Biochemist: The target is a SnoaL-like domain-containing protein from the Terrabacteria group.

Target sequence: MQNAEIFRTYLARFTSGDREGAAELLTEDFRFHGPMLQSEGKAAFLEGSAGLCPIMRGADVHRQWEAGDEVCSIYDFKIETSAGVSSIAMAEWTTFRDGKLAAARLIFDTAAMSALQPST

Starting nanobody, numbered sequentially: QVQLVESGGGLVQVGGSLRLSCVVSGSVSIILLMGWYRQAPGKRREMVADINFIDKATYAGSVKGRFTISRDNAKKTSYLQMNNVKPEDTGVYYCRLVQGRLYWGQGTQVTVSS

Predicted starting complex, target first:
């Protein structure tokens, strides 16, 4: 499961704020589509996700499936809020090219994210 | 269609204060990030401040302690309060939005005079 290991490495780097290390595992044309961000190109993805850096507290990967150039991962994404660390369940479908992530489709319940926002 | 409209730019004296506003119009779900960037003549556009969907703010070192970013979810507006401005704060200030895609405002000029 070589690509599945690359995803886990990428996710650990991304969620610890290692932006350069995470970027090394993305293709230049990396495409990302999730409920809160849709980006074309590595630079746009890194810029669009930068606001998460101060609040990310890692991820716990539970299951992965690999078939050819594709990996599907089920993990808990951890976010620090004023009420403590919250976990959001995520499914991420990634496509690889030459040992790097070329595309990702992220799926999660946006209501769980909305619940973390301050009132008013 | 999502659109950003900046306002509040203009001329300000060194040591003075100015408040920029960015109003988001169009269909809006969770706004992942609102931010302000600036571009001085002859320089690259650089981040000034951003505020994420749980109101955690991040600042460039050159403005920390002098500028404050905030947002009003009901008005779909972000604010940049610029205090104790310096000549190096002169530039065009752009609102930046992450809501699904990444969006830029048209920019508002801030000129700091002595």

Structural biologist: All structures and binding effects here are computed, reflecting a prediction model's assessment of the interface rather than any measurement.

Biochemist: What does G100Q in the nanobody's CDR3 do in the first round?

Structural biologist: It is predicted to impair binding. G100 forms backbone hydrogen bonds with target M36 and Q38. Glutamine keeps them and adds one to the backbone of target P35, so the contacts don't explain the loss. Glycine's flexibility may matter here.

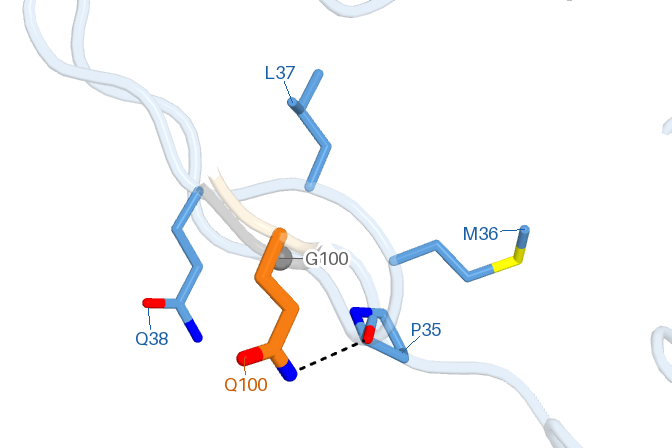
G100Q beside target P35, M36 and Q38, with the old side chain gray, the new one orange and target residues blue. These views use one predicted model apiece and draw its polar contacts as dashes; some don't hold up in repeat predictions, and the text doesn't count them.

Biochemist: And L102H, in the same loop?

Structural biologist: That is predicted to be severely damaging. L102 rests against E47 and G48 on a target helix, whereas the histidine variant cannot be placed reliably. A more polar ring probably covers this surface poorly.

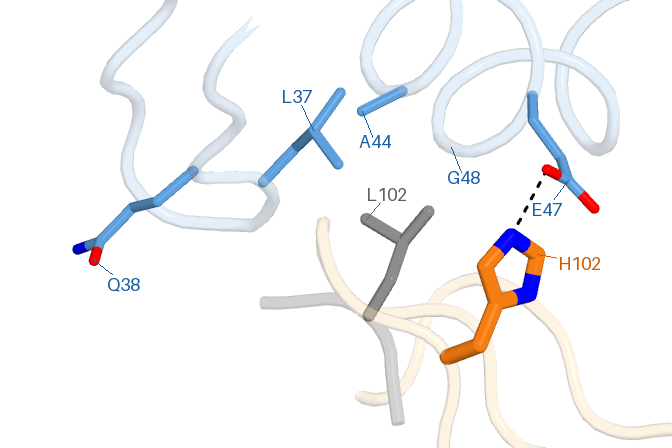
L102H near target L37, E47 and G48.

Biochemist: What about L102F?

Structural biologist: It is predicted to improve binding and becomes the parent sequence. Phenylalanine keeps both helix contacts and reaches target L37. Although binder V98 loses target G48, the larger hydrophobic ring seems to bridge the helix and neighboring loop better.

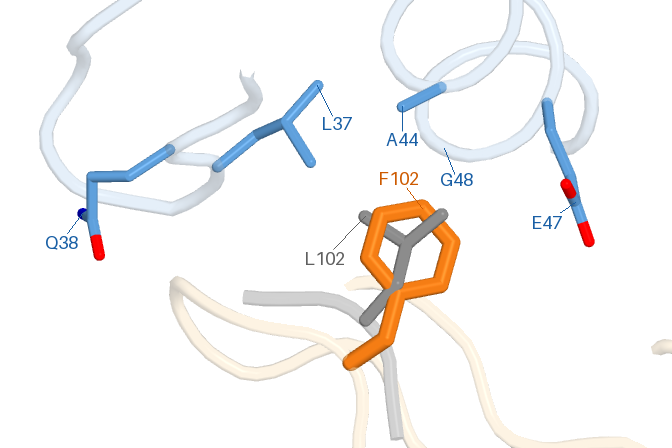
L102F with target L37, E47 and G48.

Biochemist: How does R101N in CDR3 fare?

Structural biologist: The mutation is predicted to be damaging. Both arginine and asparagine only graze target Q38, so any effect is probably indirect. Among other shifts, binder F102 loses its contact with target E47.

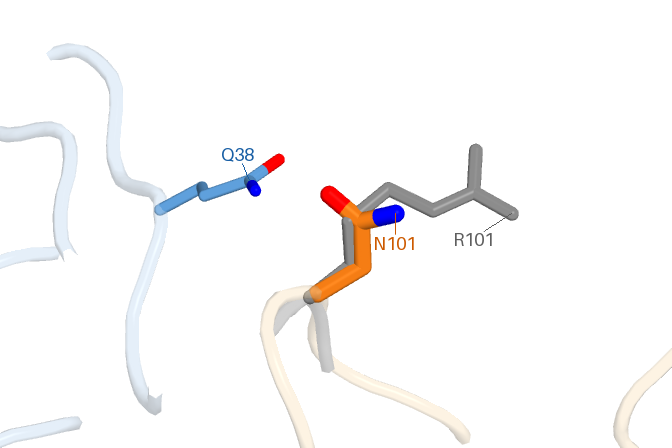
R101N near target Q38.

Biochemist: Next comes T58Y+G100R, spanning CDR2 and CDR3.

Structural biologist: The pair is predicted to impair binding greatly. T58 only brushes target P54, while G100 bonds to the target backbone, and the variant has no dependable binding arrangement. The glutamine result makes G100R suspect, but this round cannot separate the two.

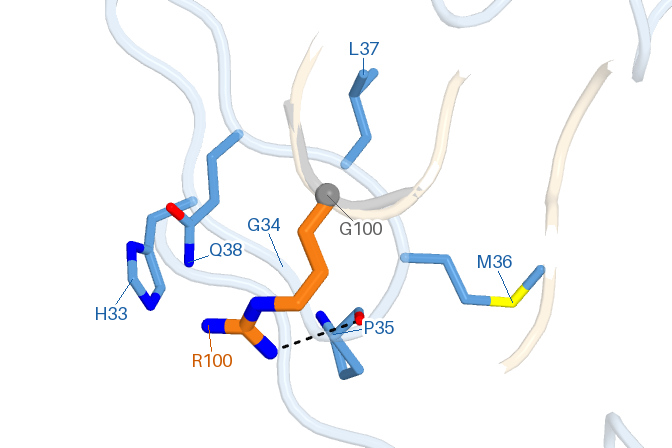
G100R beside target P35, M36, L37 and Q38.

Biochemist: What happens with G100T+R101H?

Structural biologist: Together they are predicted to be highly damaging. T100 retains the backbone bonds to target M36 and Q38, and H101 now leans on Q38. Binder I30 loses target Q117, but such small changes hardly explain so large a drop.

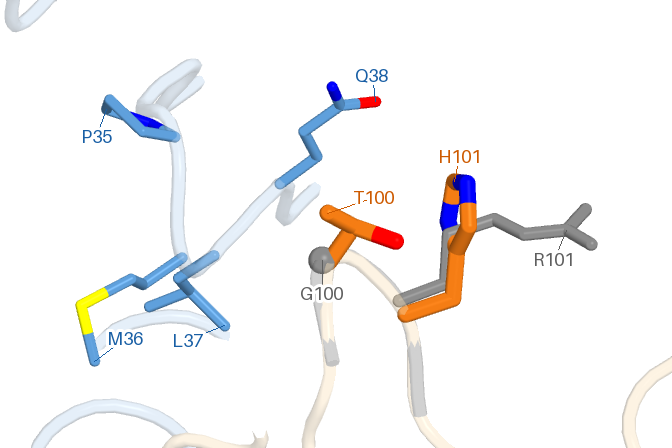
G100T+R101H alongside target M36 and Q38.

Biochemist: Over in CDR1, what does I30F do?

Structural biologist: It is predicted to impair binding. Phenylalanine touches the same target residues as isoleucine: M36, M113, S114 and Q117. Meanwhile binder L32 loses target L52 and binder F53 loses M36, suggesting that the ring disturbs its neighbors without reaching anything new.

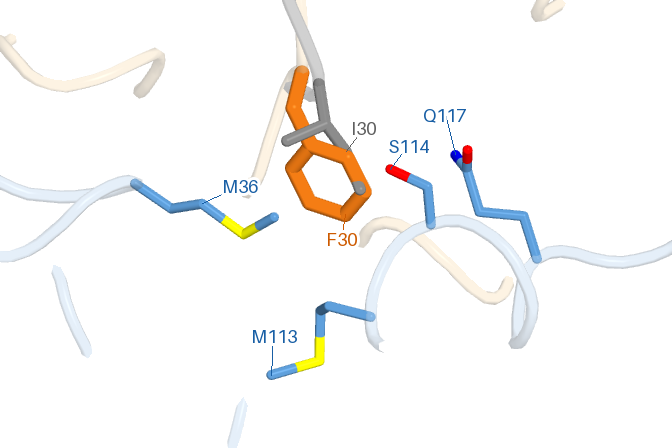
I30F among target M36, M113, S114 and Q117.

Biochemist: And F53P+F102D?

Structural biologist: Binding is predicted to be heavily impaired, and no credible complex emerges. F53 in CDR2 normally covers target M36, I55 and M113, and its backbone hydrogen-bonds to Q117. Proline removes that ring and constrains the backbone, while aspartate at 102 would bring negative charge near target E47. Either could be responsible.

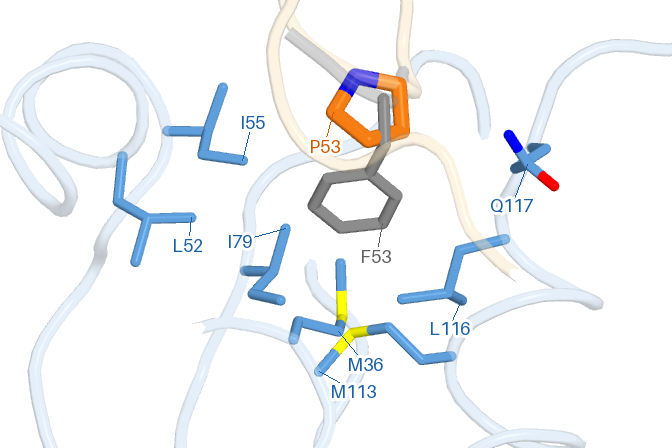
F53P, overlaid on the earlier design's pose, with target M36, I55, M113 and Q117.

Biochemist: What about L33F+K56Y, in CDR1 and CDR2?

Structural biologist: This combination is predicted to be very damaging. F33 sits on target G51 as leucine does, and Y56 adds target P54 to lysine's contact with I55. Binder F102 loses target L37, so the added bulk may shift the nanobody, though neither mutation can be singled out.

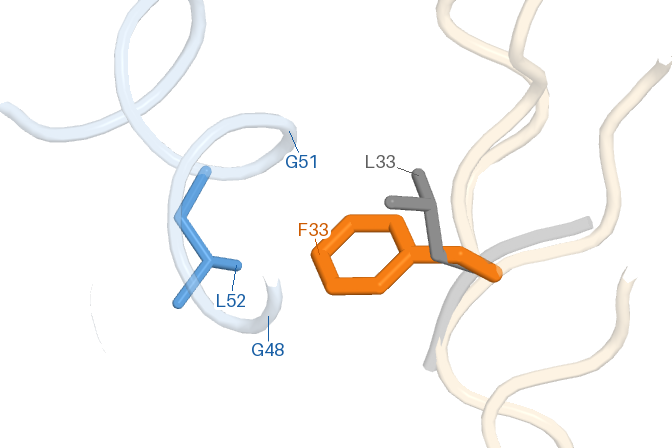
L33F near target G48, G51 and L52.

Biochemist: How does G100T do alone?

Structural biologist: It is predicted to impair binding, though less than with R101H, which therefore seems to add harm. Threonine keeps the backbone bonds and gains packing against target Q38, but binder F102 loses target L37. Like glutamine, it suggests this position is best without a side chain.

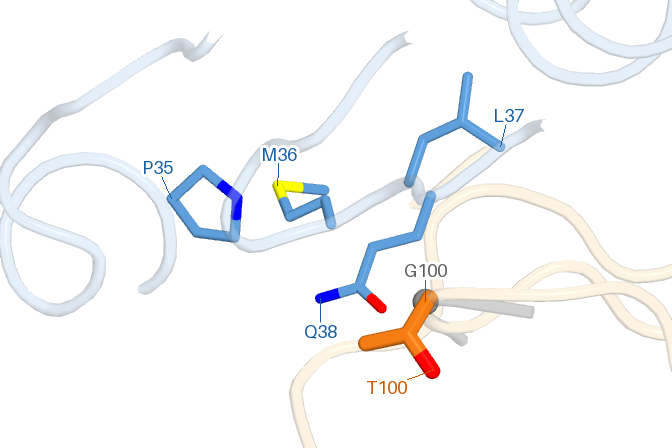
G100T next to target M36, L37 and Q38.

Biochemist: And K56R?

Structural biologist: That is predicted to be tolerated, with essentially no change, so the parent sequence keeps lysine. Both long, positive side chains lie against target I55. Arginine also approaches the like-charged target R57, perhaps offsetting a new hydrogen bond from binder Y37 to target E47.

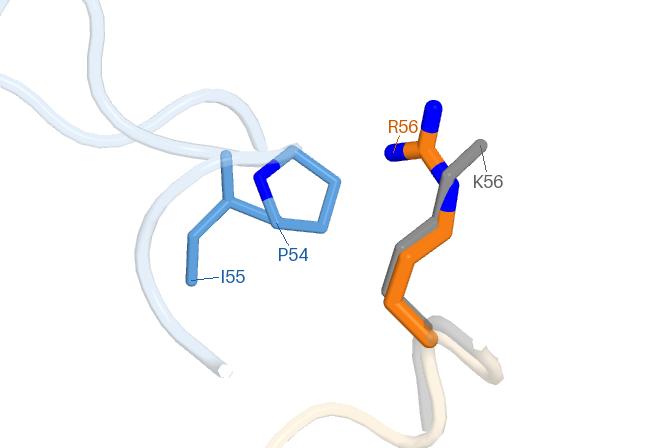
K56R beside target P54 and I55.

Biochemist: What does I30F+T58Y give?

Structural biologist: It is predicted to be advantageous, and both mutations enter the parent sequence. Where threonine only skims target P54, tyrosine spreads across A50, G51, C53 and P54, whose small or compact side chains leave room for a ring. F30 keeps target M36, S114 and Q117 but not M113, and binder F53 loses its bond to Q117.

Since I30F alone is unfavorable, Y58 probably supplies the gain, although the two might cooperate. That also casts more suspicion on G100R in the earlier pair.

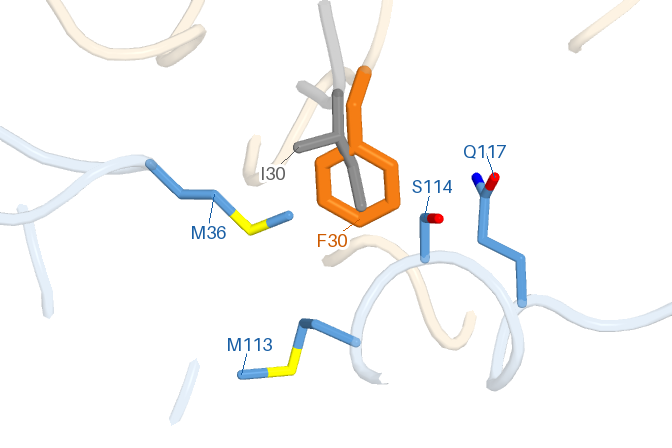
I30F with target M36, M113, S114 and Q117.

Biochemist: Back in CDR3, what about V98T?

Structural biologist: It is predicted to impair binding severely. V98 nestles against target L37, while the threonine variant yields no trustworthy placement. The two side chains have nearly the same shape, so the likely problem is a hydroxyl replacing a methyl in a hydrophobic spot.

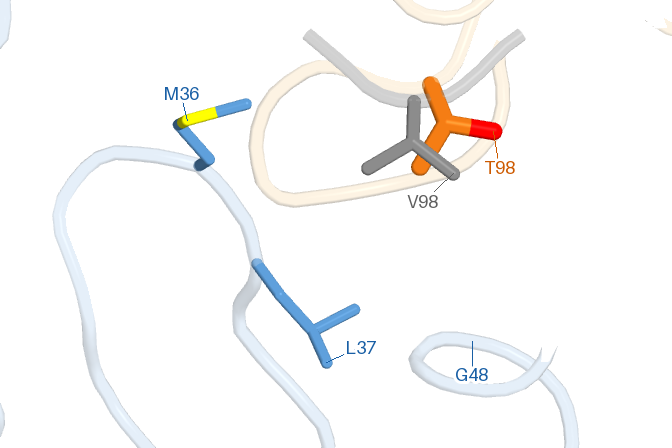
V98T near target M36, L37 and G48.

Biochemist: And L32Y+D55R, across CDR1 and CDR2?

Structural biologist: The pair is predicted to be tolerated, with no clear gain, and is not carried forward. Y32 keeps target M36 and L52, gives up L37, and hydrogen-bonds to the backbone of G48 and G51. Aspartate at 55 scarcely reaches target P118, whereas arginine lies against it and bonds to the T120 backbone. Losses elsewhere, including binder L33's contact with target L52, may cancel these additions.

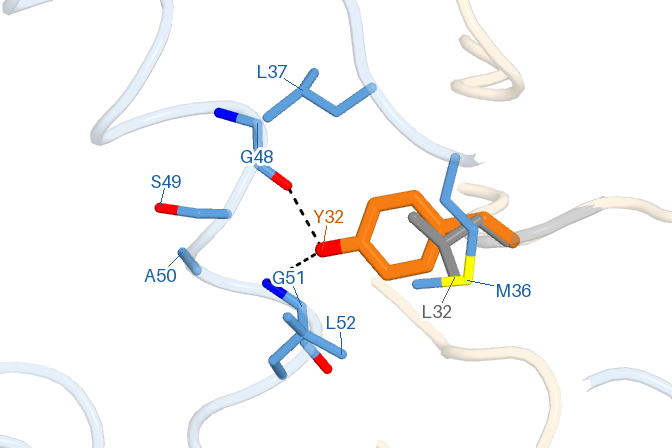
L32Y among target M36, G48, G51 and L52.

Biochemist: What follows from N52W+K56F in CDR2?

Structural biologist: It is predicted to be strongly damaging, leaving the binding arrangement uncertain. N52 hydrogen-bonds to the backbone of target G51, and both original residues touch target I55. Two large rings could crowd this site and sacrifice that bond, though their separate effects are unknown.

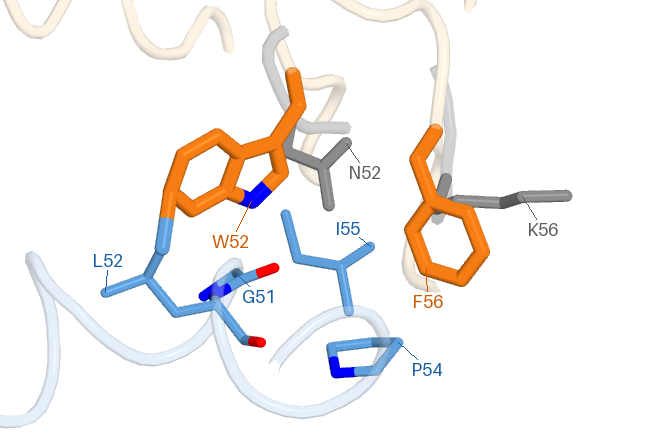
N52W+K56F near target G51, P54 and I55.

Biochemist: How about A57T, in the same loop?

Structural biologist: Binding is predicted to be greatly impaired. Alanine and threonine alike have minimal contact with target P54, so the interface offers no explanation. The branched side chain might alter the shape of CDR2.

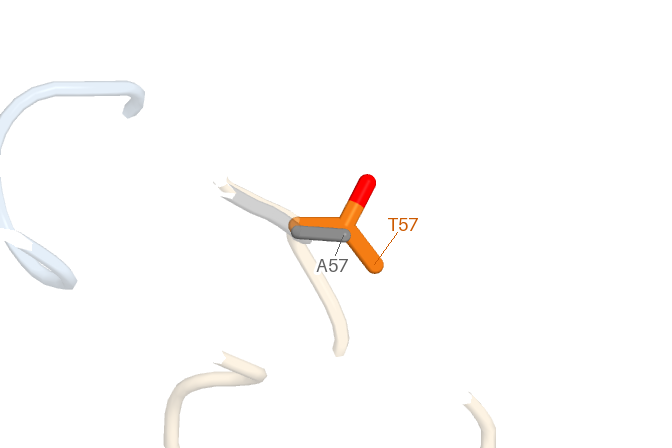
A57T, with no target residue close enough to be drawn.

Biochemist: And D55F?

Structural biologist: It is predicted to be highly damaging. Phenylalanine gains packing on target P118, which aspartate hardly reaches, but binder L32 loses target L37 and L52, and binder L33 also loses L52. The new peripheral contact seems to come at the expense of central hydrophobic packing.

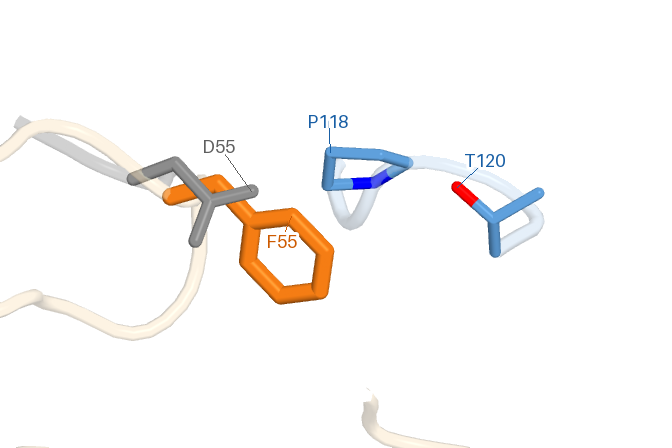
D55F beside target P118 and T120.

Biochemist: What does F102S do?

Structural biologist: It is predicted to impair binding sharply. F102 covers target L37 and G48, and with serine the nanobody has no convincing position. As with histidine, the likely cause is a loss of hydrophobic cover.

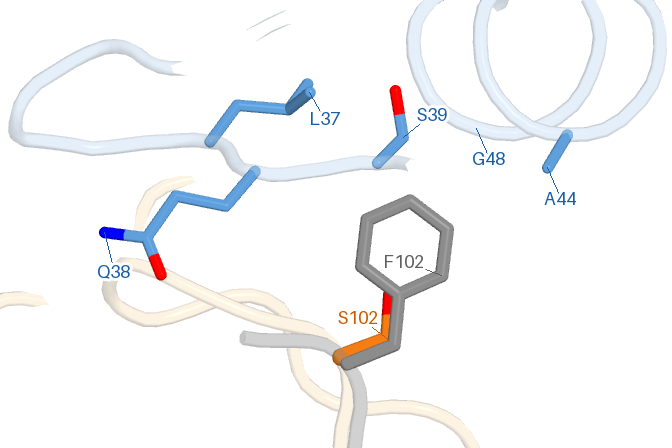
F102S, overlaid on the earlier design's pose, near target L37 and G48.

Biochemist: And I54L in CDR2?

Structural biologist: That is predicted to be advantageous and joins the parent sequence. Leucine keeps target I55 and L116 while exchanging T81 for Q117, and binder F53 regains its backbone hydrogen bond to Q117. Moving the side chain's branch outward may let the loop settle more comfortably.

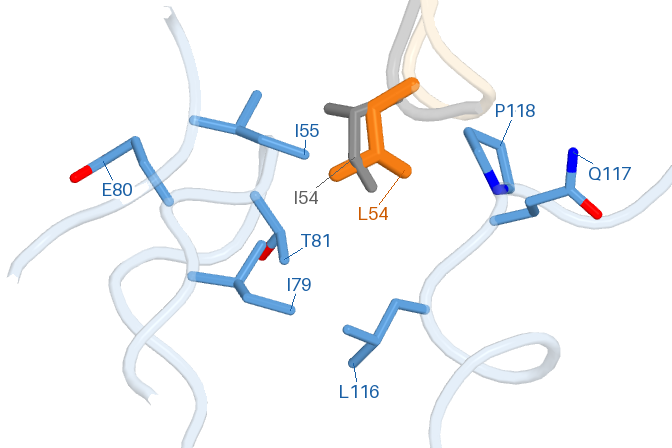
I54L among target I55, T81, L116 and Q117.

Biochemist: Which design comes out best overall?

Structural biologist: The one carrying I30F+I54L+T58Y+L102F. It is predicted to bind far better than the starting nanobody, with a confidently modelled interface.

Final sequence: QVQLVESGGGLVQVGGSLRLSCVVSGSVSFILLMGWYRQAPGKRREMVADINFLDKAYYAGSVKGRFTISRDNAKKTSYLQMNNVKPEDTGVYYCRLVQGRFYWGQGTQVTVSS

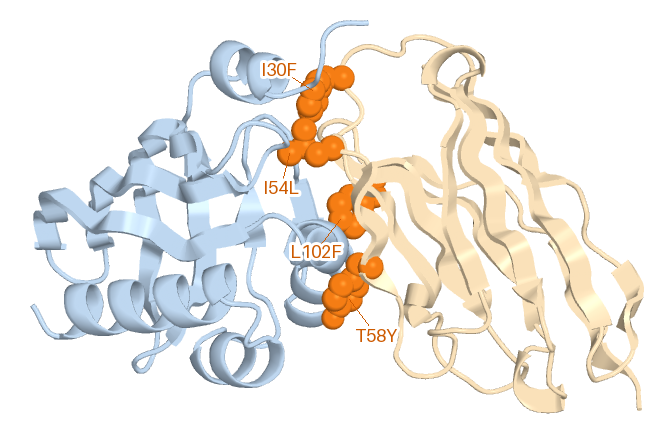
The final complex, with the target pale blue, the binder pale orange and side chains that differ from the start as orange spheres.

Biochemist: So what does this target want from a binder?

Structural biologist: The predictions favor hydrophobic side chains fitted closely to its surface. In CDR3, that means V98 and F102 against target L37, with glycine at 100 making backbone bonds to target M36 and Q38. In CDR2, they favor Y58 over the target stretch from A50 to P54, and L54 beside F53 against target I55 and Q117. N52 supplies a hydrogen bond to target G51, and position 56 accepts lysine or arginine. In CDR1, L32 and L33 cover target L52, while F30 is favored only in company with Y58.

The predictions argue against polar residues at binder positions 98 and 102, side chains at 100, threonine at 57, asparagine at 101 and phenylalanine at 55. They also disfavor aromatic pairs at 33 and 56 or at 52 and 56. Extra contacts alone are a poor guide, especially when they disturb the packing around target L37 and L52.